The target is a Trm112 family protein from Pseudomonadota.

Target sequence: MDRKLLDLLCCPATRQPLALLTADELAAVNRGIAAGGISRIDGTAQQGALDAGLITRDRRTIYRVDDGIPVLLVDEGLAASQWPDLAR

Starting minibinder sequence: EIKVSEYPKFNPEKGEGYLIFLLPSGEEVAVLFKGKHLQVISKNYVRDYKIKKAKSIEEAEKISIKILEEIESQ

Predicted complex (target, then binder):
Amino acid sequence: MDRKLLDLLCCPATRQPLALLTADELAAVNRGIAAGGISRIDGTAQQGALDAGLITRDRRTIYRVDDGIPVLLVDEGLAASQWPDLAR
Amino acid sequence: EIKVSEYPKFNPEKGEGYLIFLLPSGEEVAVLFKGKHLQVISKNYVRDYKIKKAKSIEEAEKISIKILEEIESQ
């Protein structure tokens, strides 16, 4: 992800800054998705593993990055509470 | 005048990517493309638009400038 792009992005719901998930955090997110039971904010199941992820400063919401392109749609976000270690 | 400040990534087959623009105010904004969806992101606003899929980076630039000019005129 280009650092300039990352610095321009914000949460579409709250305007909070976004940070990339670390490699360990991304792996944890993807393990949960592979195990099933991970829902998007709109209630639909997240089925595909993430190439990268963006997390809000308050660490409540994760947005996926598809092929280097952020997907900043509120309804398609993932509540970080689904991974207790990330929400802290 | 709205100027393109950077062309980081655009896939013409999928109509997916992003462009970064410099507004006359000196503010930079990102325009994200995902097929028929265009999203303008700045520190002041996030706006979503339905578009025809852009088939080239040049077409994506034209669509973006038109939308940004409309926003700036409000």

All structures and effects on binding described here are computed predictions, not laboratory measurements.

## Variant 1: strand 4 and its loop

Together, Q39E, I41M and K43D leave predicted stability essentially unchanged, so the starting design remains the baseline. Binder Glu39 still rests against target Leu72 but lacks the glutamine's hydrogen bond to its backbone. Met41 covers target Leu9 and Leu72 as isoleucine does, while Asp43 gives up a marginal contact with target Arg15. The preserved hydrophobic packing may explain the tolerance.

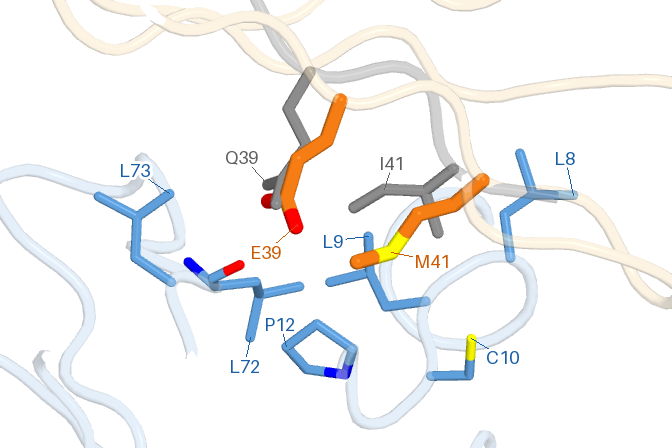
I41M and Q39E near target Leu9, Leu72 and Leu73, with old side chains gray, new ones orange and target residues blue. Here and below, any dashes link polar atoms that lie close in one sampled model; a bond that most other predictions lack is treated as absent in the text.

## Variant 2: loop position 44

N44K brings neither a predicted gain nor a loss, and is not kept. Both asparagine and lysine hydrogen-bond to target Arg15 through the binder's backbone, which probably makes the choice between these side chains unimportant.

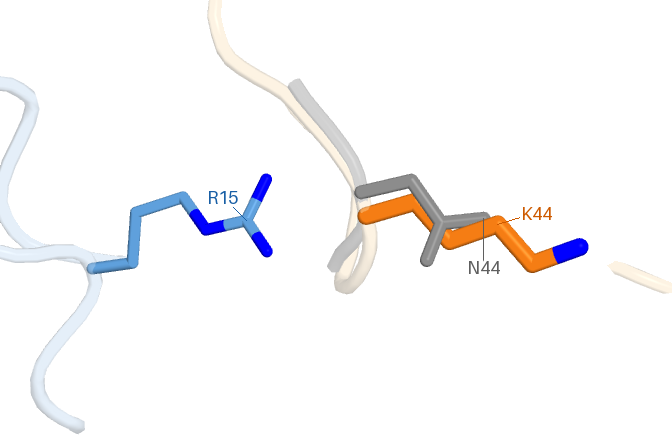
N44K beside target Arg15.

## Variant 3: positions 28, 37 and 44

Combining E28F, H37E and N44K is predicted to destabilize the complex. On binder strand 3, Phe28 lies against target Lys4 and Leu8 but cannot reproduce the glutamate's salt bridge to Lys4. On strand 4, Glu37 loses the histidine's contact with target Leu73. Since N44K alone is neutral, one or both of these losses is the likely cause.

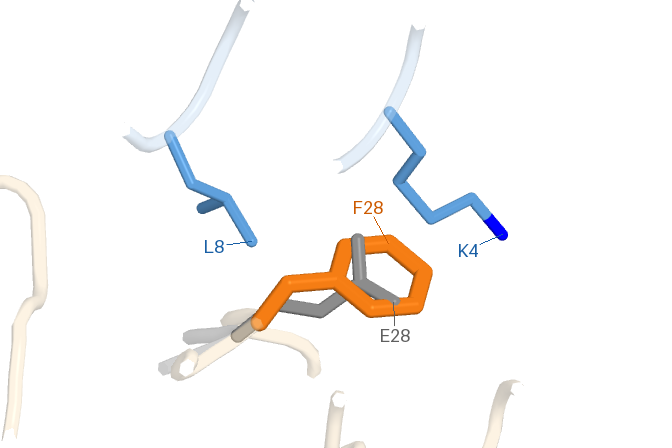
E28F beside target Lys4 and Leu8.

## Variant 4: strands 2 and 3

G17K with A30P gives a large predicted loss. In the baseline, binder Gly17 grazes target Ile69 and Ala30 sits against target Leu8. The variant cannot be placed reliably, so its contacts are unknown. Proline lacks the amide hydrogen used in strand pairing, and lysine needs far more room than glycine, so either could disturb the sheet.

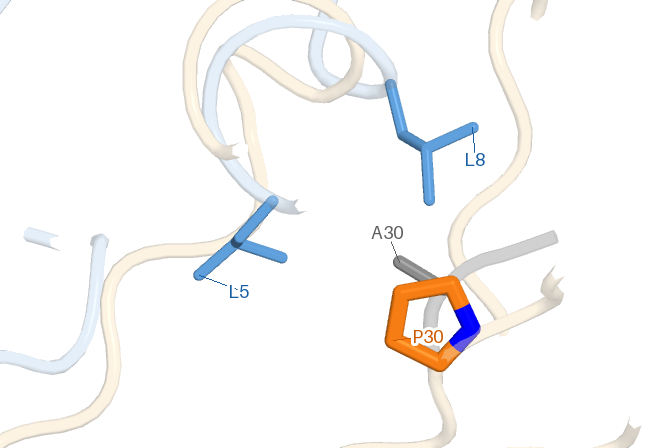
A30P near target Leu5 and Leu8, with the variant overlaid on the baseline pose.

## Variant 5: two glutamates

The pair E16F and E28F is predicted to destabilize the complex. Binder Phe16 finds no lasting partner, whereas glutamate just reaches target Ile69, and Phe28 again sacrifices the salt bridge to target Lys4. New contacts elsewhere, including a salt bridge from binder Lys14 to target Asp67, do not compensate. Both variants containing E28F suggest that an acid suits this position, though neither isolates the swap.

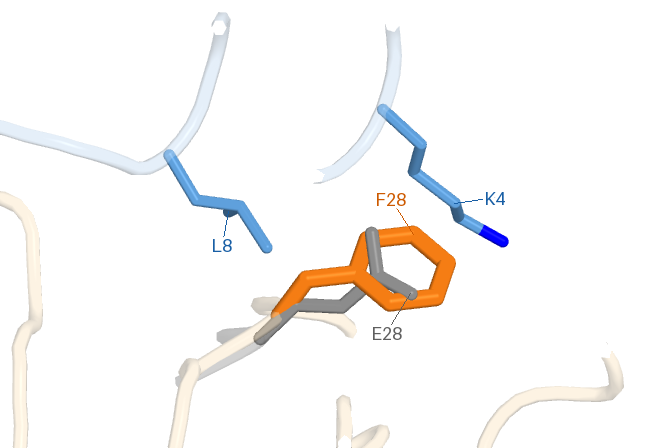
E28F with target Lys4 and Leu8.

## Variant 6: positions 7 and 19

Y7D and L19F together are predicted to stabilize the complex, and this variant becomes the baseline. Neither loop position 7 nor position 19 on strand 2 holds a steady target contact, before or after. Elsewhere, binder Lys34 trades its salt bridge with target Asp66 for one with Glu76 and gains packing against Val71. An indirect effect on the binder's shape is possible, but local contacts do not explain the gain.

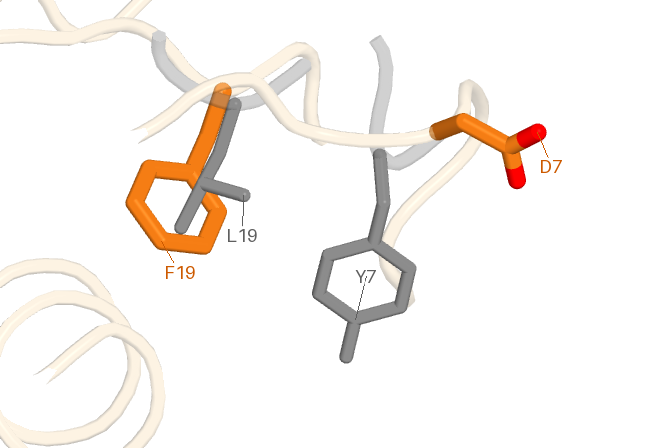
Y7D and L19F, with no target residue near enough to show.

## Variant 7: near the amino terminus

A predicted loss follows from E6N, K9H and E16L. Binder Asn6 loses the glutamate's salt bridge and packing with target Lys4, and His9 loses the lysine's hydrogen bond to the backbone of target Asp67. Leu16 now lies against that aspartate, and binder Ser5 gains a backbone hydrogen bond to target Lys4. These additions seem a poor exchange for the original polar links.

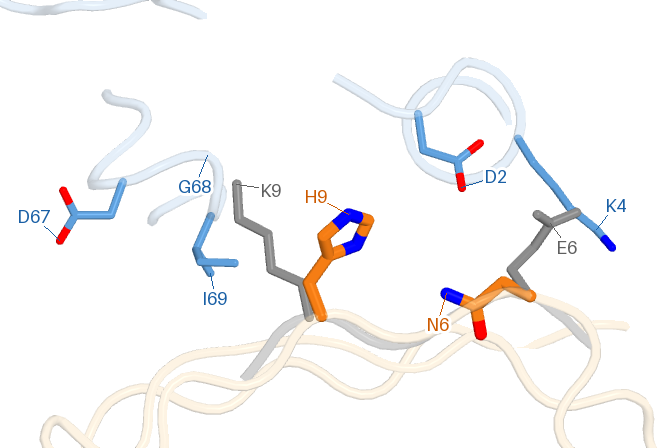
E6N and K9H near target Asp2, Lys4 and Asp67.

## Variant 8: positions 34 and 44

K34F with N44R is predicted to destabilize the complex. Binder Phe34 spreads over target Pro70, Val71 and Leu73 and removes a positive charge near Arg64, but forfeits the salt bridge to Glu76. Binder Arg44 loses the backbone hydrogen bond to target Arg15, perhaps because the two arginines repel. The wider nonpolar contact apparently cannot cover these costs.

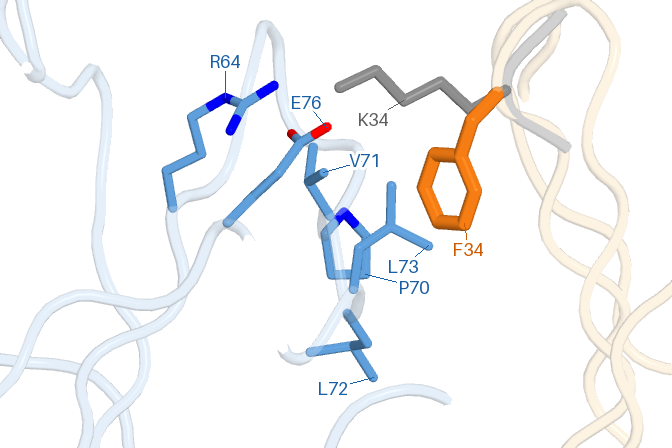
K34F among target Arg64, Pro70, Val71, Leu73 and Glu76.

## Variant 9: position 37

On its own, H37N produces a predicted loss. The binder's histidine ring rests on target Leu73, which the smaller asparagine only brushes here. Reduced cover of this hydrophobic side chain is a plausible cause.

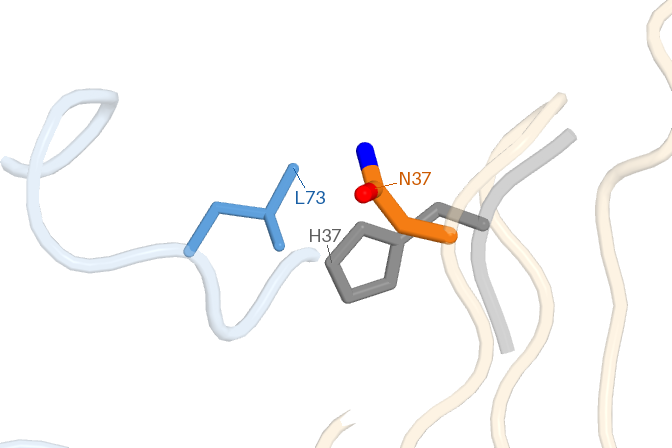
H37N beside target Leu73.

## Variant 10: position 16

The single swap E16I is predicted to destabilize the complex. Where glutamate hardly reaches target Ile69, binder Ile16 meets both Ile69 and Asp67, and binder Tyr18 also gains contact with Ile69. The added packing does not explain the loss. One possibility is that a nonpolar group beside Asp67 hinders the hydration of its charge.

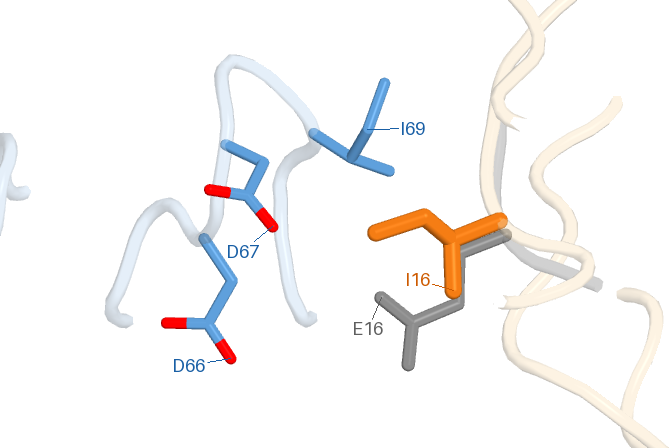
E16I near target Asp66, Asp67 and Ile69.

## Variant 11: three aromatic swaps

K34W, H37F and N44F are predicted to destabilize the complex severely. Binder Trp34 contacts target Asp66 and Val71 and hydrogen-bonds to the Pro70 backbone, but the salt bridge to Glu76 disappears. Phe37 loses hold of target Leu73, while Phe44 retains the backbone bond to target Arg15. Suspicion therefore falls on positions 34 and 37, where two bulky rings may be hard to accommodate.

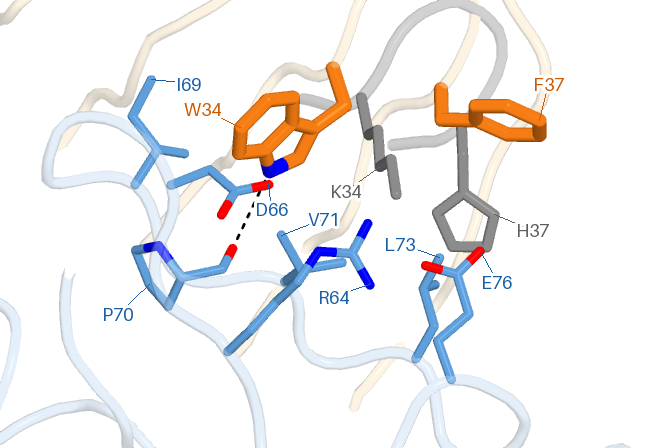
K34W and H37F near target Asp66, Pro70, Val71, Leu73 and Glu76.

## Variant 12: positions 14, 17 and 32

With K14Y, G17Y and L32V, the predicted loss is large. In the baseline, binder Leu32 presses against target Leu72, while Lys14 and Gly17 skim target Asp67 and Ile69, respectively. No dependable arrangement emerges for the variant. Shortening Leu32 may remove useful packing, and a tyrosine may not fit in the space of Gly17.

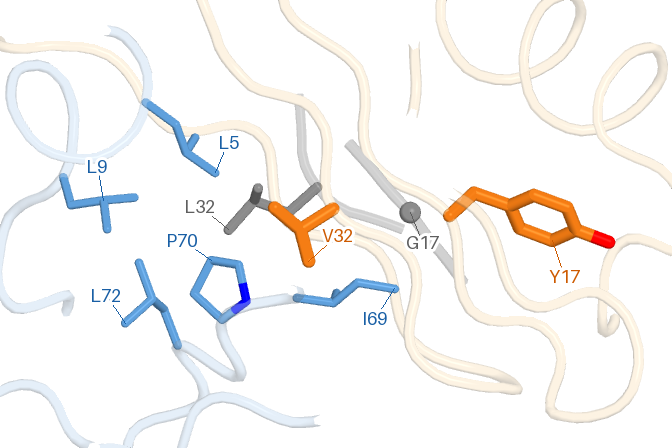
L32V and G17Y with target Ile69, Pro70 and Leu72.

## Variant 13: positions 9, 14 and 32

K9I, K14N and L32V together give a large predicted loss. Binder Ile9 cannot supply the lysine's hydrogen bond to the target Asp67 backbone, and Asn14 loses a faint contact with the same residue. Val32 falls short of target Leu72, only grazing Ile69 and Pro70. Binder Lys34 returns to target Asp66 and binder His37 leaves target Leu73, suggesting that this whole side of the interface shifts.

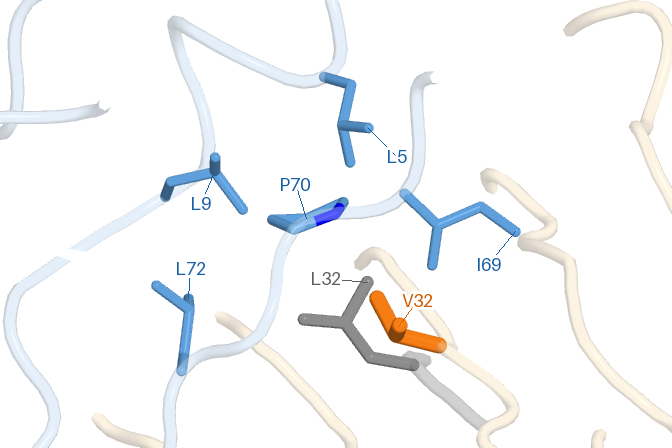
L32V near target Leu9, Ile69, Pro70 and Leu72.

## Variant 14: strand 5

V46Y makes little difference to predicted stability and is set aside. Binder Tyr46 extends the valine's contact with target Pro12 to Cys10 and Arg15. However, binder Asn44 loses its backbone bond to Arg15, and Lys34 its salt bridge to target Glu76. The new packing and the lost polar contacts may roughly cancel.

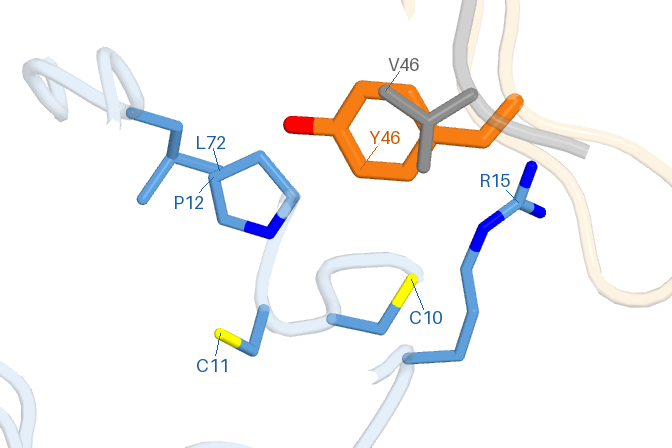
V46Y beside target Cys10, Pro12 and Arg15.

## Variant 15: positions 6 and 33

E6Q with F33A is predicted to be about neutral, and the baseline stands. Binder Gln6 still lies against target Lys4, shedding both the salt bridge to it and the like-charge approach to target Asp2, effects that may offset each other. Ala33 gives up only a glancing contact with target Ile69.

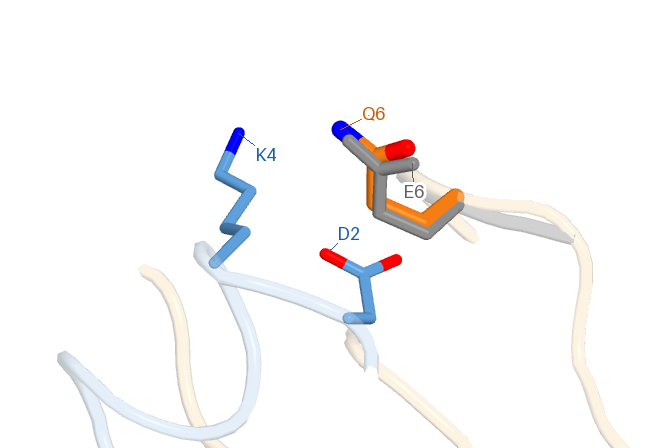
E6Q near target Asp2 and Lys4.

## Variant 16: strands 3 and 4

L32S, K34E and I41V are predicted to destabilize the complex greatly. In the baseline, binder Leu32 and Ile41 both contact target Leu72, Ile41 also reaches target Leu9, and Lys34 pairs with target Glu76. The variant's placement is too uncertain to assign contacts. Smaller side chains would probably leave the leucines less covered, and Glu34 could repel its predecessor's partner.

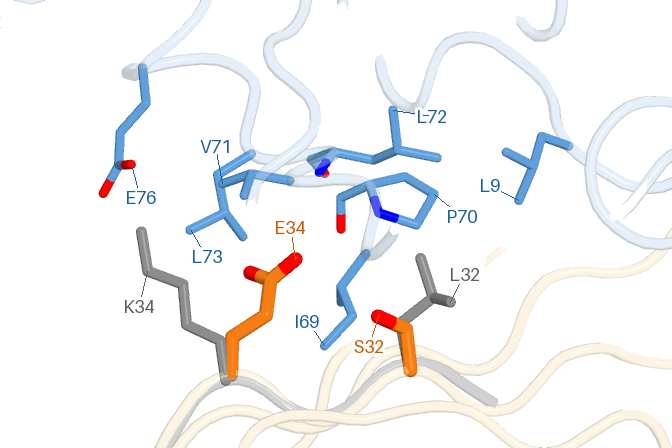
K34E and L32S near target Leu72 and Glu76, with the variant overlaid on the baseline pose.

## Variant 17: positions 30, 37 and 57

A30V, H37N and I57P yield a predicted gain, and all three enter the baseline. Binder Val30 fits against target Leu5, Leu8 and Leu9, which alanine only skims in the preceding baseline. Asn37 maintains packing with target Leu73 this time, and position 57, in the binder's helix, makes no steady target contact. Since H37N alone is unfavorable, better filling of the leucine patch is the likeliest explanation, although A30V is not tested separately.

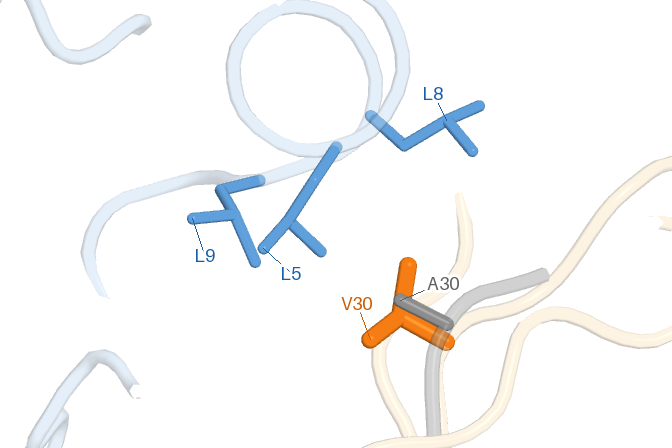
A30V beside target Leu5, Leu8 and Leu9.

## Variant 18: position 41

I41Y is predicted to stabilize the complex and is kept. In the baseline, binder Ile41 packs only against target Leu9, whereas tyrosine spans Leu9, Cys10 and Leu72. Nearby, binder Gln39 gives up its packing with target Leu72 and Leu73. The gain belongs to this one swap, probably because the broad ring covers the nonpolar surface more fully.

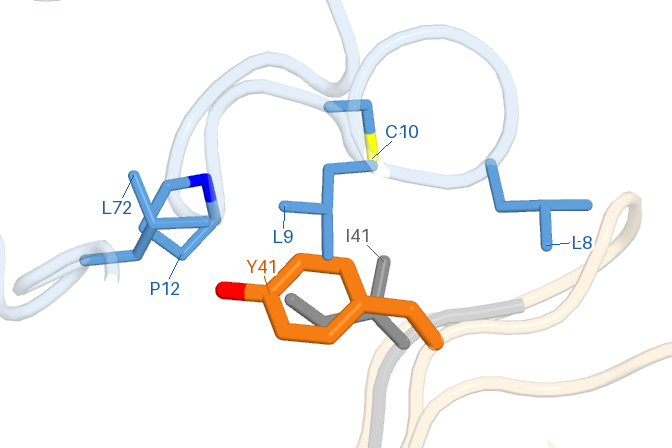
I41Y among target Leu9, Cys10 and Leu72.

## The resulting design

Variant 18 is the best design overall, with a large predicted gain over the start and a confidently modelled interface. It carries Y7D, L19F, A30V, H37N, I41Y and I57P.

Final sequence: EIKVSEDPKFNPEKGEGYFIFLLPSGEEVVVLFKGKNLQVYSKNYVRDYKIKKAKSPEEAEKISIKILEEIESQ

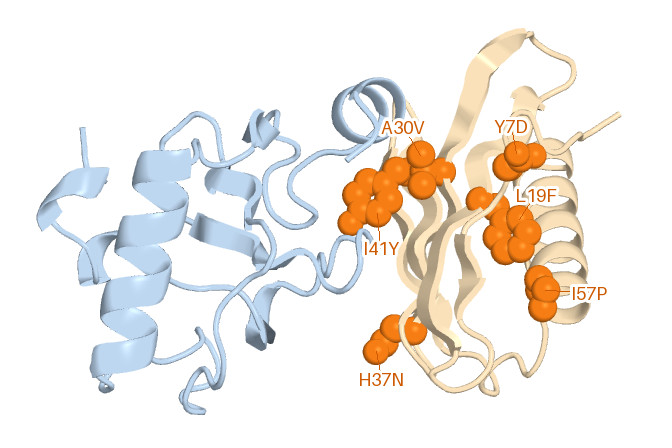
The final complex, with the target pale blue, the binder pale orange and side chains that differ from the start as orange spheres.

## What the target wants

The predictions favor a binder sheet that covers target Leu5, Leu8, Leu9 and Leu72 with well-fitted nonpolar groups. Binder Tyr18, Ile20, Val30, Leu32 and Tyr41 provide that surface. The clearest evidence supports tyrosine at 41, while support for valine at 30 and leucine at 32 comes from combined swaps. Asp7 and Phe19 are favored as a pair, for reasons that remain unclear.

Around this core, the favored design keeps polar partners: binder Glu28 for target Lys4, binder Lys9 for the target Asp67 backbone, and the backbone of binder residues 43 and 44 for target Arg15. Every variant replacing binder Lys34 fares worse, always alongside other swaps, yet its salt bridge to target Glu76 is absent from the final design and appears dispensable. Binder position 37 seems to need contact with target Leu73, which histidine or, in some settings, asparagine supplies. Binder positions 6, 39, 44 and 46 tolerate some change.

The predictions discourage combinations that shorten binder Leu32, enlarge Gly17 or put proline at 30, and they disfavor each variant with a hydrophobic residue at 16. Extra nonpolar contact tends to bring a predicted gain over the target's central leucines, but not at the charged rim, especially where it displaces a salt bridge or hydrogen bond.